User: Which surface of this cold-shock protein from Alphaproteobacteria does the nanobody cover?

Target: MALGTVKWFSTTKGYGFIRPDEGARDIFVHITALRRSGLAGLVEGERVEFELTQDSEGKASATSLRLLASAPQDKGAPDPSGD

Starting nanobody: QVQLQESGGGSVQAGGSLTLSCAASGYTIYIIGMGWFRQAPGKENEGVAAIRLFDGATTYADSVKGRFTISRDNAKDTVYLRMNSLKPEDTAIYYCASEEPSPDEDPEFAYWGQGTQVTVSS

Structure prediction before any mutation:
């Protein structure tokens, strides 16, 4: 699974791109992959988790997408300051 | 890598019909559109028909409007070109091509099949 931020998405064009947290290339996402993930669309700036598929030329696409709203990112680890 | 495999070409008499098919395989999740192009001997490559896979929107060359229909199989990465009322001037090698998306540019037809011959005799 990879993390990224929605660069843009167009329901008129039926696709968009995600800026991944790691890597140099924007990640293609098709509206069909969103619908299979239970999403109607994406909004610029949204945080997403997704599976990444790449070809041999480094072109990539996103599948199995999930929005990272105020998701439970709490790992149960104590505050490093120890208070 | 996307591979495109055309089929359905052949010889037919004028007024006849043929249906070409193009199956995409490999890294097909990157395909946003598909189209057909043709090249007759001694002529430049010309666009024939294209379909946007998301919503099925189609475009056609004026020379084939009303005679040719592009369509897709929603369950597979396959497109068809139904050619009716064929004329000798439709004789050409027909190529399938797929569009590749770009984050900052308009899409381009980036992958091409090897072509299938269509011959229309009078």
């Amino acid at each position: 699974m990879a993390l990224g931020t929605v660069k843009w998405f167009s329901t008129t064009k039926g696709y968009g791109f995600i800026r991944p947290d790691e890597g140099a290339r924007d990640i293609f996402v098709h509206i069909t992959a969103l619908r299979r993930s239970g999403l109607a669309g994406l909004v610029e700036g949204e945080r997403v988790e997704f599976e990444l598929t790449q070809d041999s030329e480094g072109k990539a696409s996103a599948t199995s997408l999930r929005l990272l709203a105020s998701a439970p990112q709490d790992k149960g680890a104590p505050d490093p300051s120890g208070d | 890598q996307v591979q495109l495999q055309e089929s359905g070409g052949g010889s037919v008499q004028a007024g006849g019909s043929l249906t070409l098919s193009c199956a995409a395989s490999g890294y097909t999740i990157y395909i946003i559109g598909m189209g057909w192009f043709r090249q007759a001997p001694g002529k430049e490559n010309e666009g024939v028909a294209a379909i946007r896979l998301f919503d099925g929107a189609t475009t056609y060359a004026d020379s084939v409007k009303g005679r040719f229909t592009i369509s897709r199989d929603n369950a597979k990465d396959t497109v068809y070109l139904r050619m009716n009322s064929l004329k000798p001037e439709d004789t050409a090698i027909y190529y399938c091509a797929s569009e590749e998306p770009s984050p900052d540019e308009d899409p381009e037809f980036a992958y091409w099949g090897q072509g299938t011959q269509v011959t229309v005799s009078s």

Model: The surface in question is a face of the target's β-sheet, with its neighboring loops and a short helix. Aromatic residues such as Trp8, Tyr15, Phe17 and Phe28 lie among charged and polar ones. Nothing here is measured: all structures and effects on binding are a model's predictions. Numbering runs sequentially along each chain, with no antibody scheme. Mutations are always in the binder, and each step builds on the best design so far, the incumbent.

User: Would R52P, in CDR2, count as an affinity-maturing change?

Model: No, predicted affinity stays about flat. Neither the start nor the variant can be placed reliably on the target, so there are no contacts to compare. The start remains the incumbent.

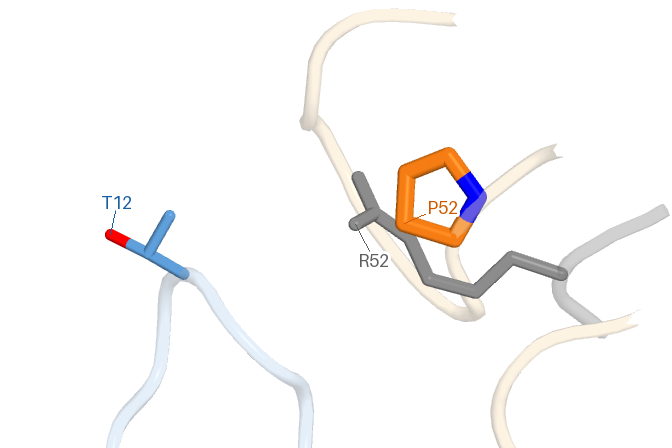
R52P near target Thr12, with the old side chain in gray, the new one in orange and target residues in blue. Only one of the repeated predictions is pictured each time, with dashes for its possible hydrogen bonds; only those that persist from model to model count as bonds in the text.

User: Does Y111R, in CDR3, enhance binding?

Model: Yes, it enhances predicted binding and becomes the incumbent. The complex now has a well-defined arrangement, in which Arg111 forms a salt bridge with target Glu57. Tyrosine cannot supply that opposite charge, which apparently outweighs having the target's positive Lys59 nearby.

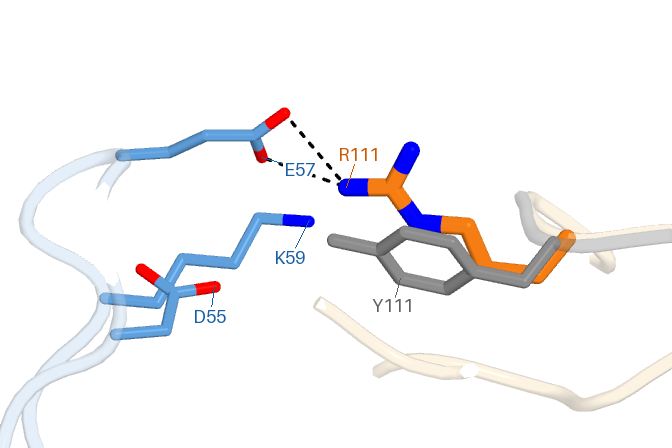
Y111R with target Asp55, Glu57 and Lys59.

User: Does the Y30R variant lose affinity?

Model: Yes, predicted affinity drops, and Tyr30 stays. This CDR1 ring rests against target Phe28 and Lys59, whereas the arginine variant has no dependable placement. Losing an aromatic partner for Phe28 while bringing positive charge toward Lys59 is a plausible cause.

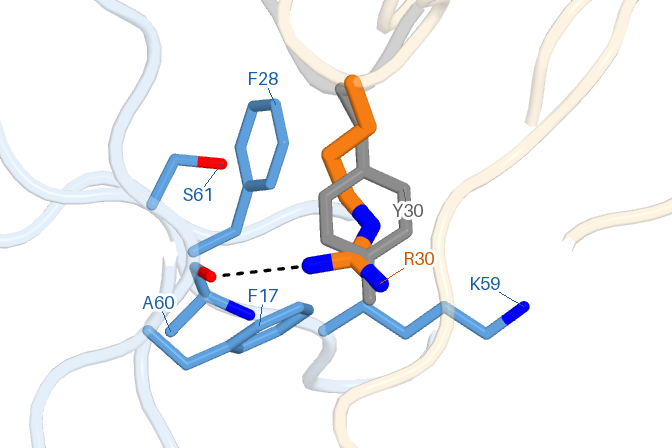
Y30R with target Phe17, Phe28 and Lys59.

User: Where does the combination of Y30L, I32Y and P103Y land relative to the incumbent?

Model: Far below it in the predictions, so it is dropped. In the incumbent, Tyr30 meets target Phe28 and Lys59, and Ile32 meets target Tyr15 and Phe28. Pro103, in CDR3, lies against target Phe17 and Asp26 and makes a backbone hydrogen bond to Trp8. The variant has no trustworthy binding mode, and no single mutation can be blamed.

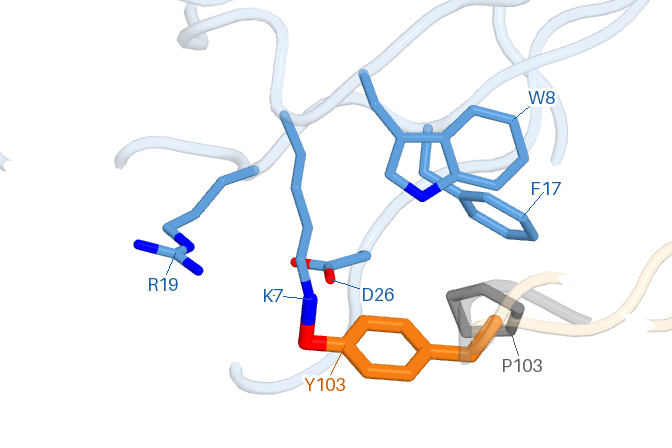
P103Y with target Lys7, Trp8, Phe17 and Asp26.

User: Would P103Y alone mature affinity?

Model: No, it erodes predicted affinity, and proline stays. Tyr103 touches target Phe17 and Lys7 and hydrogen-bonds to the lysine, but gives up Trp8 and Asp26. Its neighbors change too: binder Pro101 leaves Phe17, and binder Asp104 loses its salt bridge with Lys7. Proline's rigid ring may hold this stretch of CDR3 in shape.

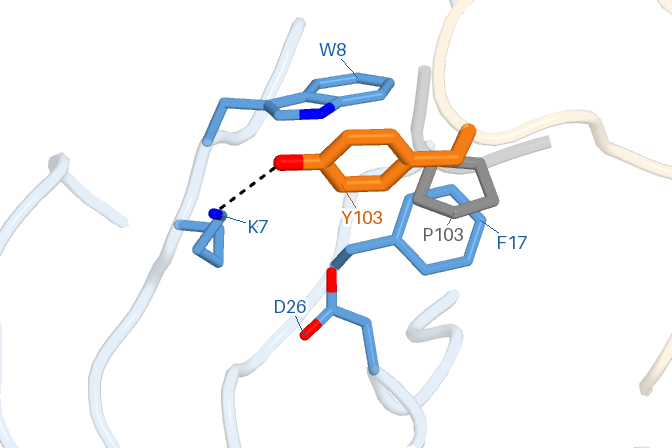
P103Y with target Lys7, Trp8, Phe17 and Asp26.

User: Does I32V, in CDR1, improve binding?

Model: No, it reduces modelled binding and is set aside. Valine, one carbon smaller, still touches target Tyr15 but no longer reaches Phe28. Binder Tyr27 also loses its hydrogen bonds to target Thr53 and its contact with Gln54. Isoleucine's extra reach seems to help seat the loop.

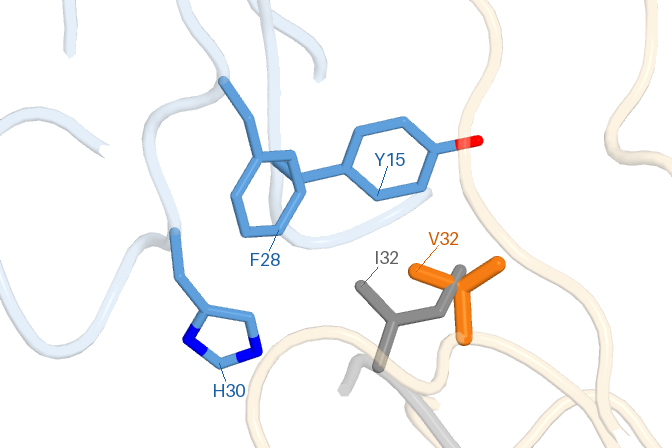
I32V with target Tyr15, Phe28 and His30.

User: Does F54W, in CDR2, cost affinity?

Model: No, it gains predicted affinity and becomes the incumbent. Phe54 lies against target Thr12, Lys13, Gly14 and Ile31. Tryptophan keeps the contacts with Lys13, Gly14 and Ile31 and hydrogen-bonds to the backbone of Thr12 and Lys13. Its larger ring and NH donor, which phenylalanine lacks, probably suit this edge of the site. Elsewhere, binder Ile29 gains contact with target Thr53, while binder Tyr27 loses a hydrogen bond to it.

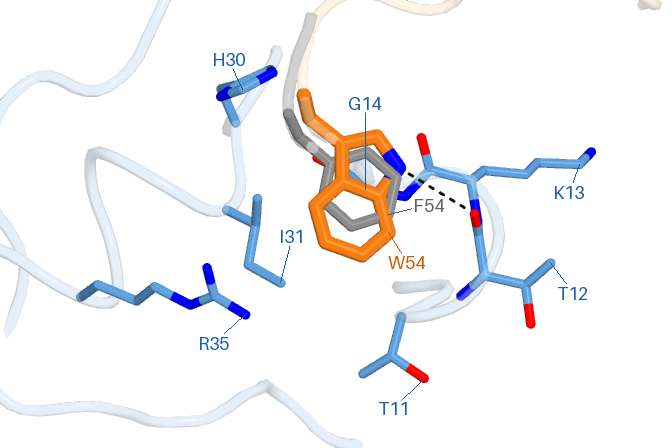
F54W with target Thr12, Lys13, Gly14 and Ile31.

User: Where does P107Y, in CDR3, land?

Model: Far below the incumbent in predicted binding, so it is discarded. Pro107 only grazes target Tyr15, yet with tyrosine the model cannot settle on a complex. So slight a contact does not explain the loss; loop shape or crowding might.

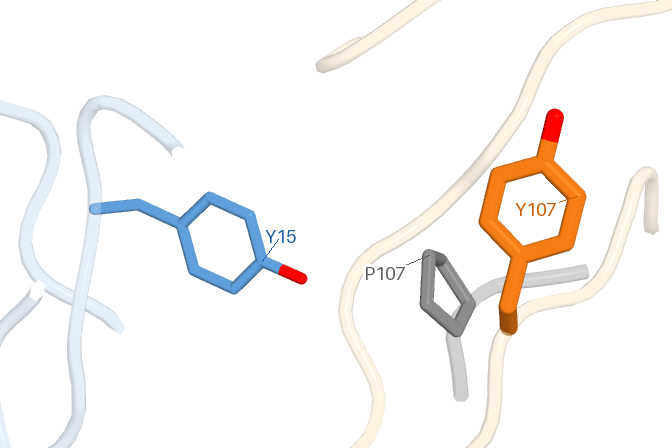
P107Y overlaid on the earlier design's pose, with target Tyr15.

User: Would Y27D, in CDR1, be an affinity-maturing change?

Model: No, it erodes predicted affinity severely, and Tyr27 stays. Here the tyrosine lies along target Thr53, Gln54, Asp55 and Lys59, hydrogen-bonding to Ser61 and to the backbone of Thr53, Lys59 and Ser61. With aspartate the placement becomes uncertain. It is probably too short to replace those contacts, and it brings negative charge toward target Asp55.

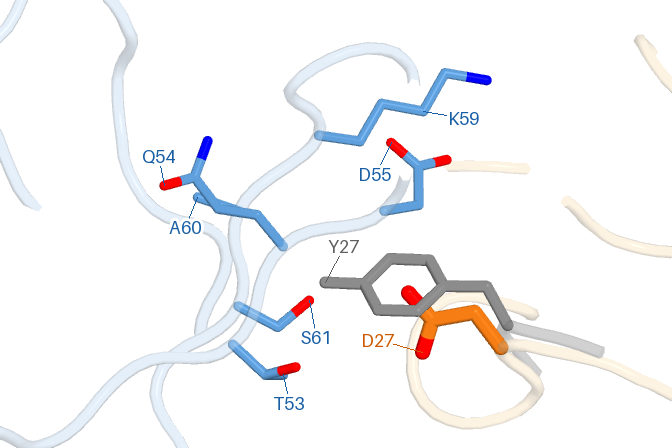
Y27D overlaid on the earlier design's pose, with target Thr53, Asp55, Lys59 and Ser61.

User: Does P103M strengthen binding?

Model: No, it weakens predicted binding and is not kept. Methionine retains target Phe17 and Asp26 and adds Lys7, but the backbone bond to Trp8 disappears. So do binder Asp104's salt bridge with Lys7 and binder Ile29's contact with target Thr53. A flexible hydrophobic chain apparently cannot stand in for proline.

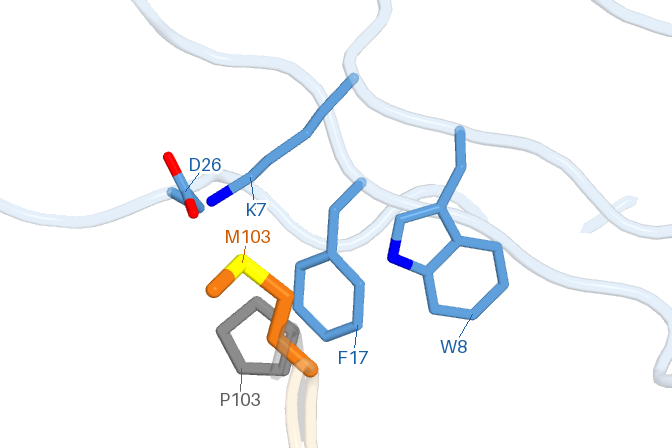
P103M with target Lys7, Trp8, Phe17 and Asp26.

User: Does a variant with Y27N, Y30V and P103E lose affinity?

Model: Yes, predicted affinity falls sharply, and the incumbent stands. The mutations remove Tyr27's ring from target Thr53 and its neighbors, Tyr30's ring from target Phe28, and the proline beside target Trp8 and Phe17. No credible complex emerges, and their shares of the loss cannot be separated.

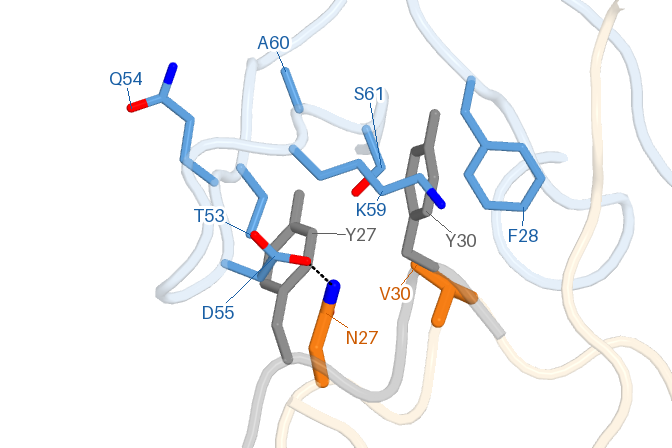
Y27N and Y30V with target Phe28, Thr53, Lys59 and Ser61.

User: Where does P103L fall against the incumbent?

Model: Far below it in the predictions, so proline stays. Leucine touches target Phe17 and Asp26 but, like tyrosine and methionine, loses the backbone bond to Trp8. Binder Tyr27 and Ile29 stop nestling against target Thr53, though Tyr27 gains a hydrogen bond to it. The shared loss points to backbone geometry, but the contacts do not explain why leucine fares so poorly.

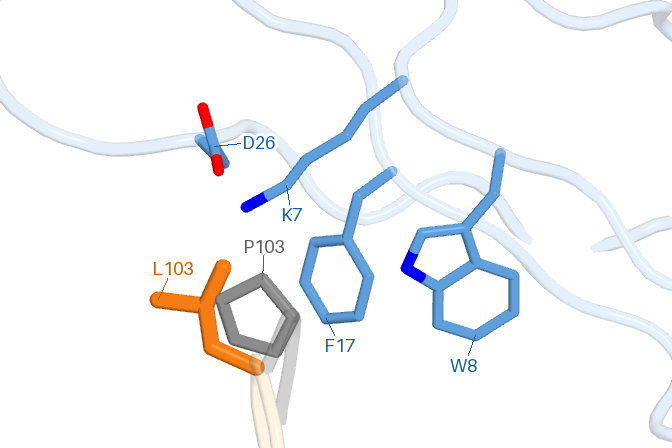
P103L with target Lys7, Trp8, Phe17 and Asp26.

User: Would P103R with D104A mature affinity?

Model: No, predicted affinity erodes heavily, and neither is kept. Alanine removes Asp104's unfavorable charge near target Asp26, but also its salt bridge with target Lys7, while arginine replaces the proline bonded to Trp8. The variant has no reliable placement, and either mutation could be responsible.

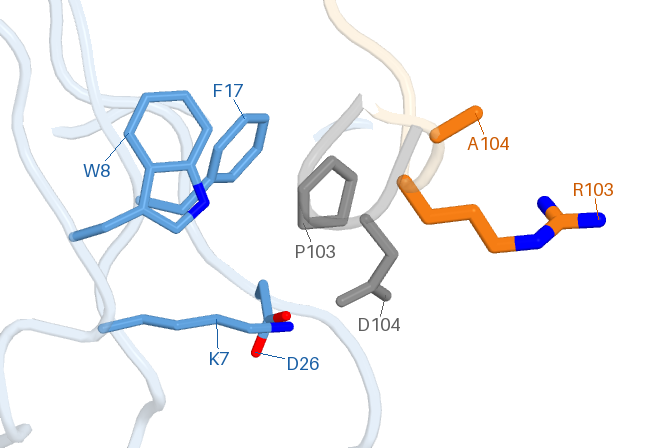
P103R and D104A overlaid on the earlier design's pose, with target Lys7, Trp8, Phe17 and Asp26.

User: Do I29P, D55E and S102H together enhance binding?

Model: Yes, they enhance predicted binding, and all three enter the incumbent. In CDR1, Ile29 touches target Thr53 and Ser61, whereas Pro29 meets target His30. In CDR2, Asp55 has no lasting contact, and Glu55 just brushes target Thr12 and Lys13. In CDR3, His102 skims target Trp8 and Phe17, as serine does.

Meanwhile, binder Trp54 gains target His30 and Arg35, and binder Tyr27 comes away from target Thr53 and Gln54. This suggests a shift toward the target's helix, though no one mutation can take the credit.

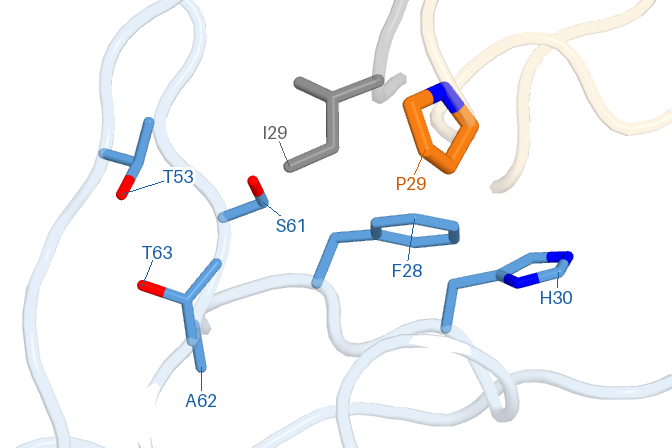
I29P with target His30, Thr53 and Ser61.

User: Is affinity lost with W54F, D104S and R111Y?

Model: Yes, predicted affinity drops steeply, and the incumbent holds. Phe54 keeps target Lys13, Gly14 and Ile31 but misses His30 and Arg35. Ser104 offers target Lys7 a hydrogen bond in place of a salt bridge. Tyr111 hydrogen-bonds to target Lys59, abandoning the salt bridge with Glu57. Two of these reverse earlier gains, which fits the outcome, but the effect of D104S is not isolated.

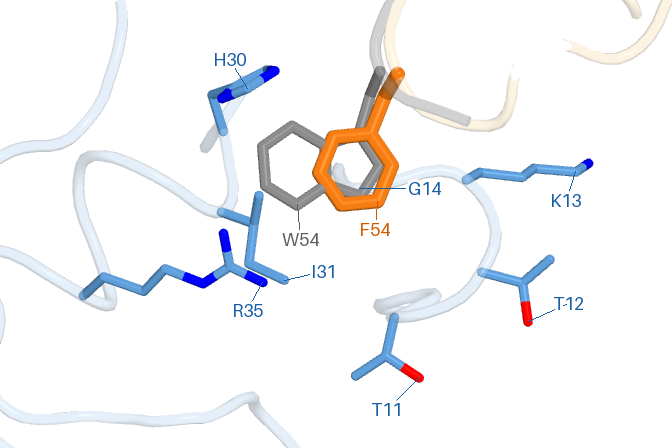
W54F with target Lys13, Gly14, His30, Ile31 and Arg35.

User: Where do G26Y and Y27L, both in CDR1, land as a pair?

Model: Above the incumbent in predicted binding, and both are carried forward. Gly26 has no steady contact, while Tyr26 lies against target Ser56 and Glu57, hydrogen-bonding to Glu57 and the Ser56 backbone. Binder Val2, in the framework, also engages Glu57, and binder Thr28 hydrogen-bonds to target Asp55.

By now Tyr27 has no stable contact, and Leu27 has none either, which may be why this once heavily engaged tyrosine can go. The contacts point to Tyr26 as the source of the gain, but it is not tested alone.

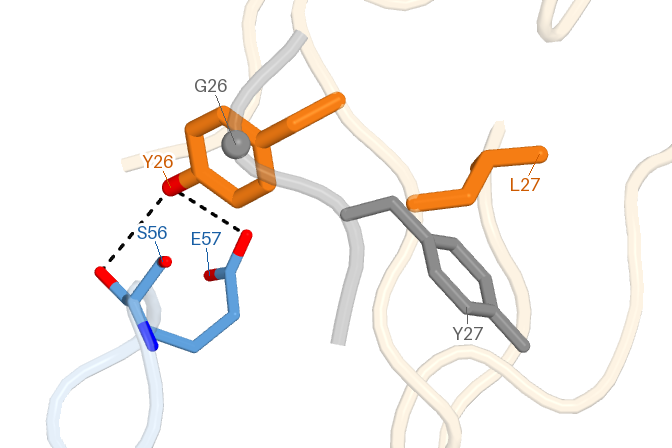
G26Y and Y27L with target Ser56 and Glu57.

User: Would E100W, in CDR3, be affinity-maturing?

Model: Yes, it matures predicted affinity and becomes the incumbent. Glu100 puts a negative charge close to target Glu57. Tryptophan removes that charge and lays a broad ring against target Glu57 and Lys59. Both the relieved repulsion and the added contact probably help.

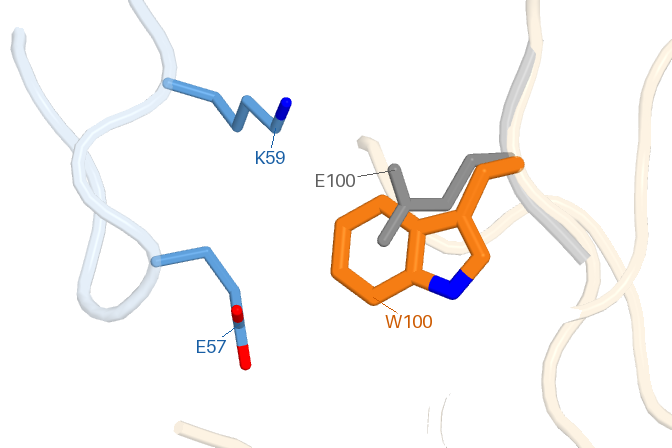
E100W with target Glu57 and Lys59.

User: Does W100F enhance binding?

Model: No, predicted binding is essentially unaltered, so Trp100 stays. Phenylalanine keeps target Glu57 but loses Lys59. Binder Tyr26 gains a hydrogen bond to the target's Ser56 backbone, and binder Ile31 picks up Glu57. These may compensate, or an uncharged ring may be all this position needs.

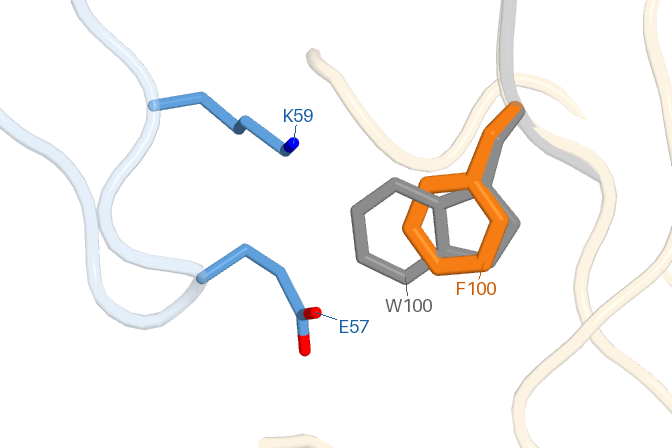
W100F with target Glu57 and Lys59.

User: Which design is best overall?

Model: The one carrying G26Y, Y27L, I29P, F54W, D55E, E100W, S102H and Y111R. It is predicted to bind far better than the start, with a confidently modelled interface.

Final nanobody: QVQLQESGGGSVQAGGSLTLSCAASYLTPYIIGMGWFRQAPGKENEGVAAIRLWEGATTYADSVKGRFTISRDNAKDTVYLRMNSLKPEDTAIYYCASEWPHPDEDPEFARWGQGTQVTVSS

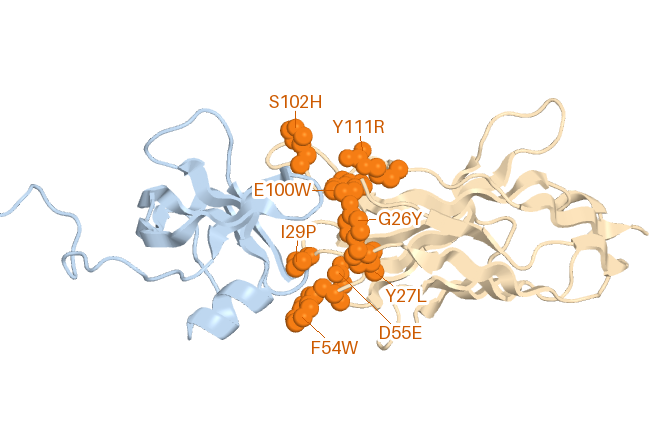
The whole final complex, with the target in pale blue, the binder in pale orange and side chains that differ from the start as orange spheres.

User: What does this target want from a binder?

Model: The predictions favor covering its aromatic face with rings and hydrophobic side chains. Binder Tyr30 and Ile32 meet target Phe28, Ile32 also reaches Tyr15, and binder Pro101 spans Tyr15, Phe17 and Phe28. Position 103 favors proline, with its backbone bond to target Trp8, and neighboring Asp104 supplies an acid for target Lys7.

At one edge, tryptophan is favored at binder position 54, where it ends up against target Gly14, His30, Ile31, Thr32 and Arg35, while binder Pro29 also meets His30. At the other, target Glu57 favors a positive charge at binder position 111 and an uncharged aromatic at 100. Binder Tyr26 and the Val2 backbone add hydrogen bonds to Glu57, and binder Thr28 adds one to target Asp55.

The predictions argue against an acid at binder position 100, arginine at 30, shortening Ile32, replacing Pro103 and putting tyrosine in place of Pro107. Aspartate at 27 fares badly while the tyrosine there is engaged, yet leucine is accepted alongside Tyr26 once those contacts fade, so each position has to be judged in the current pose.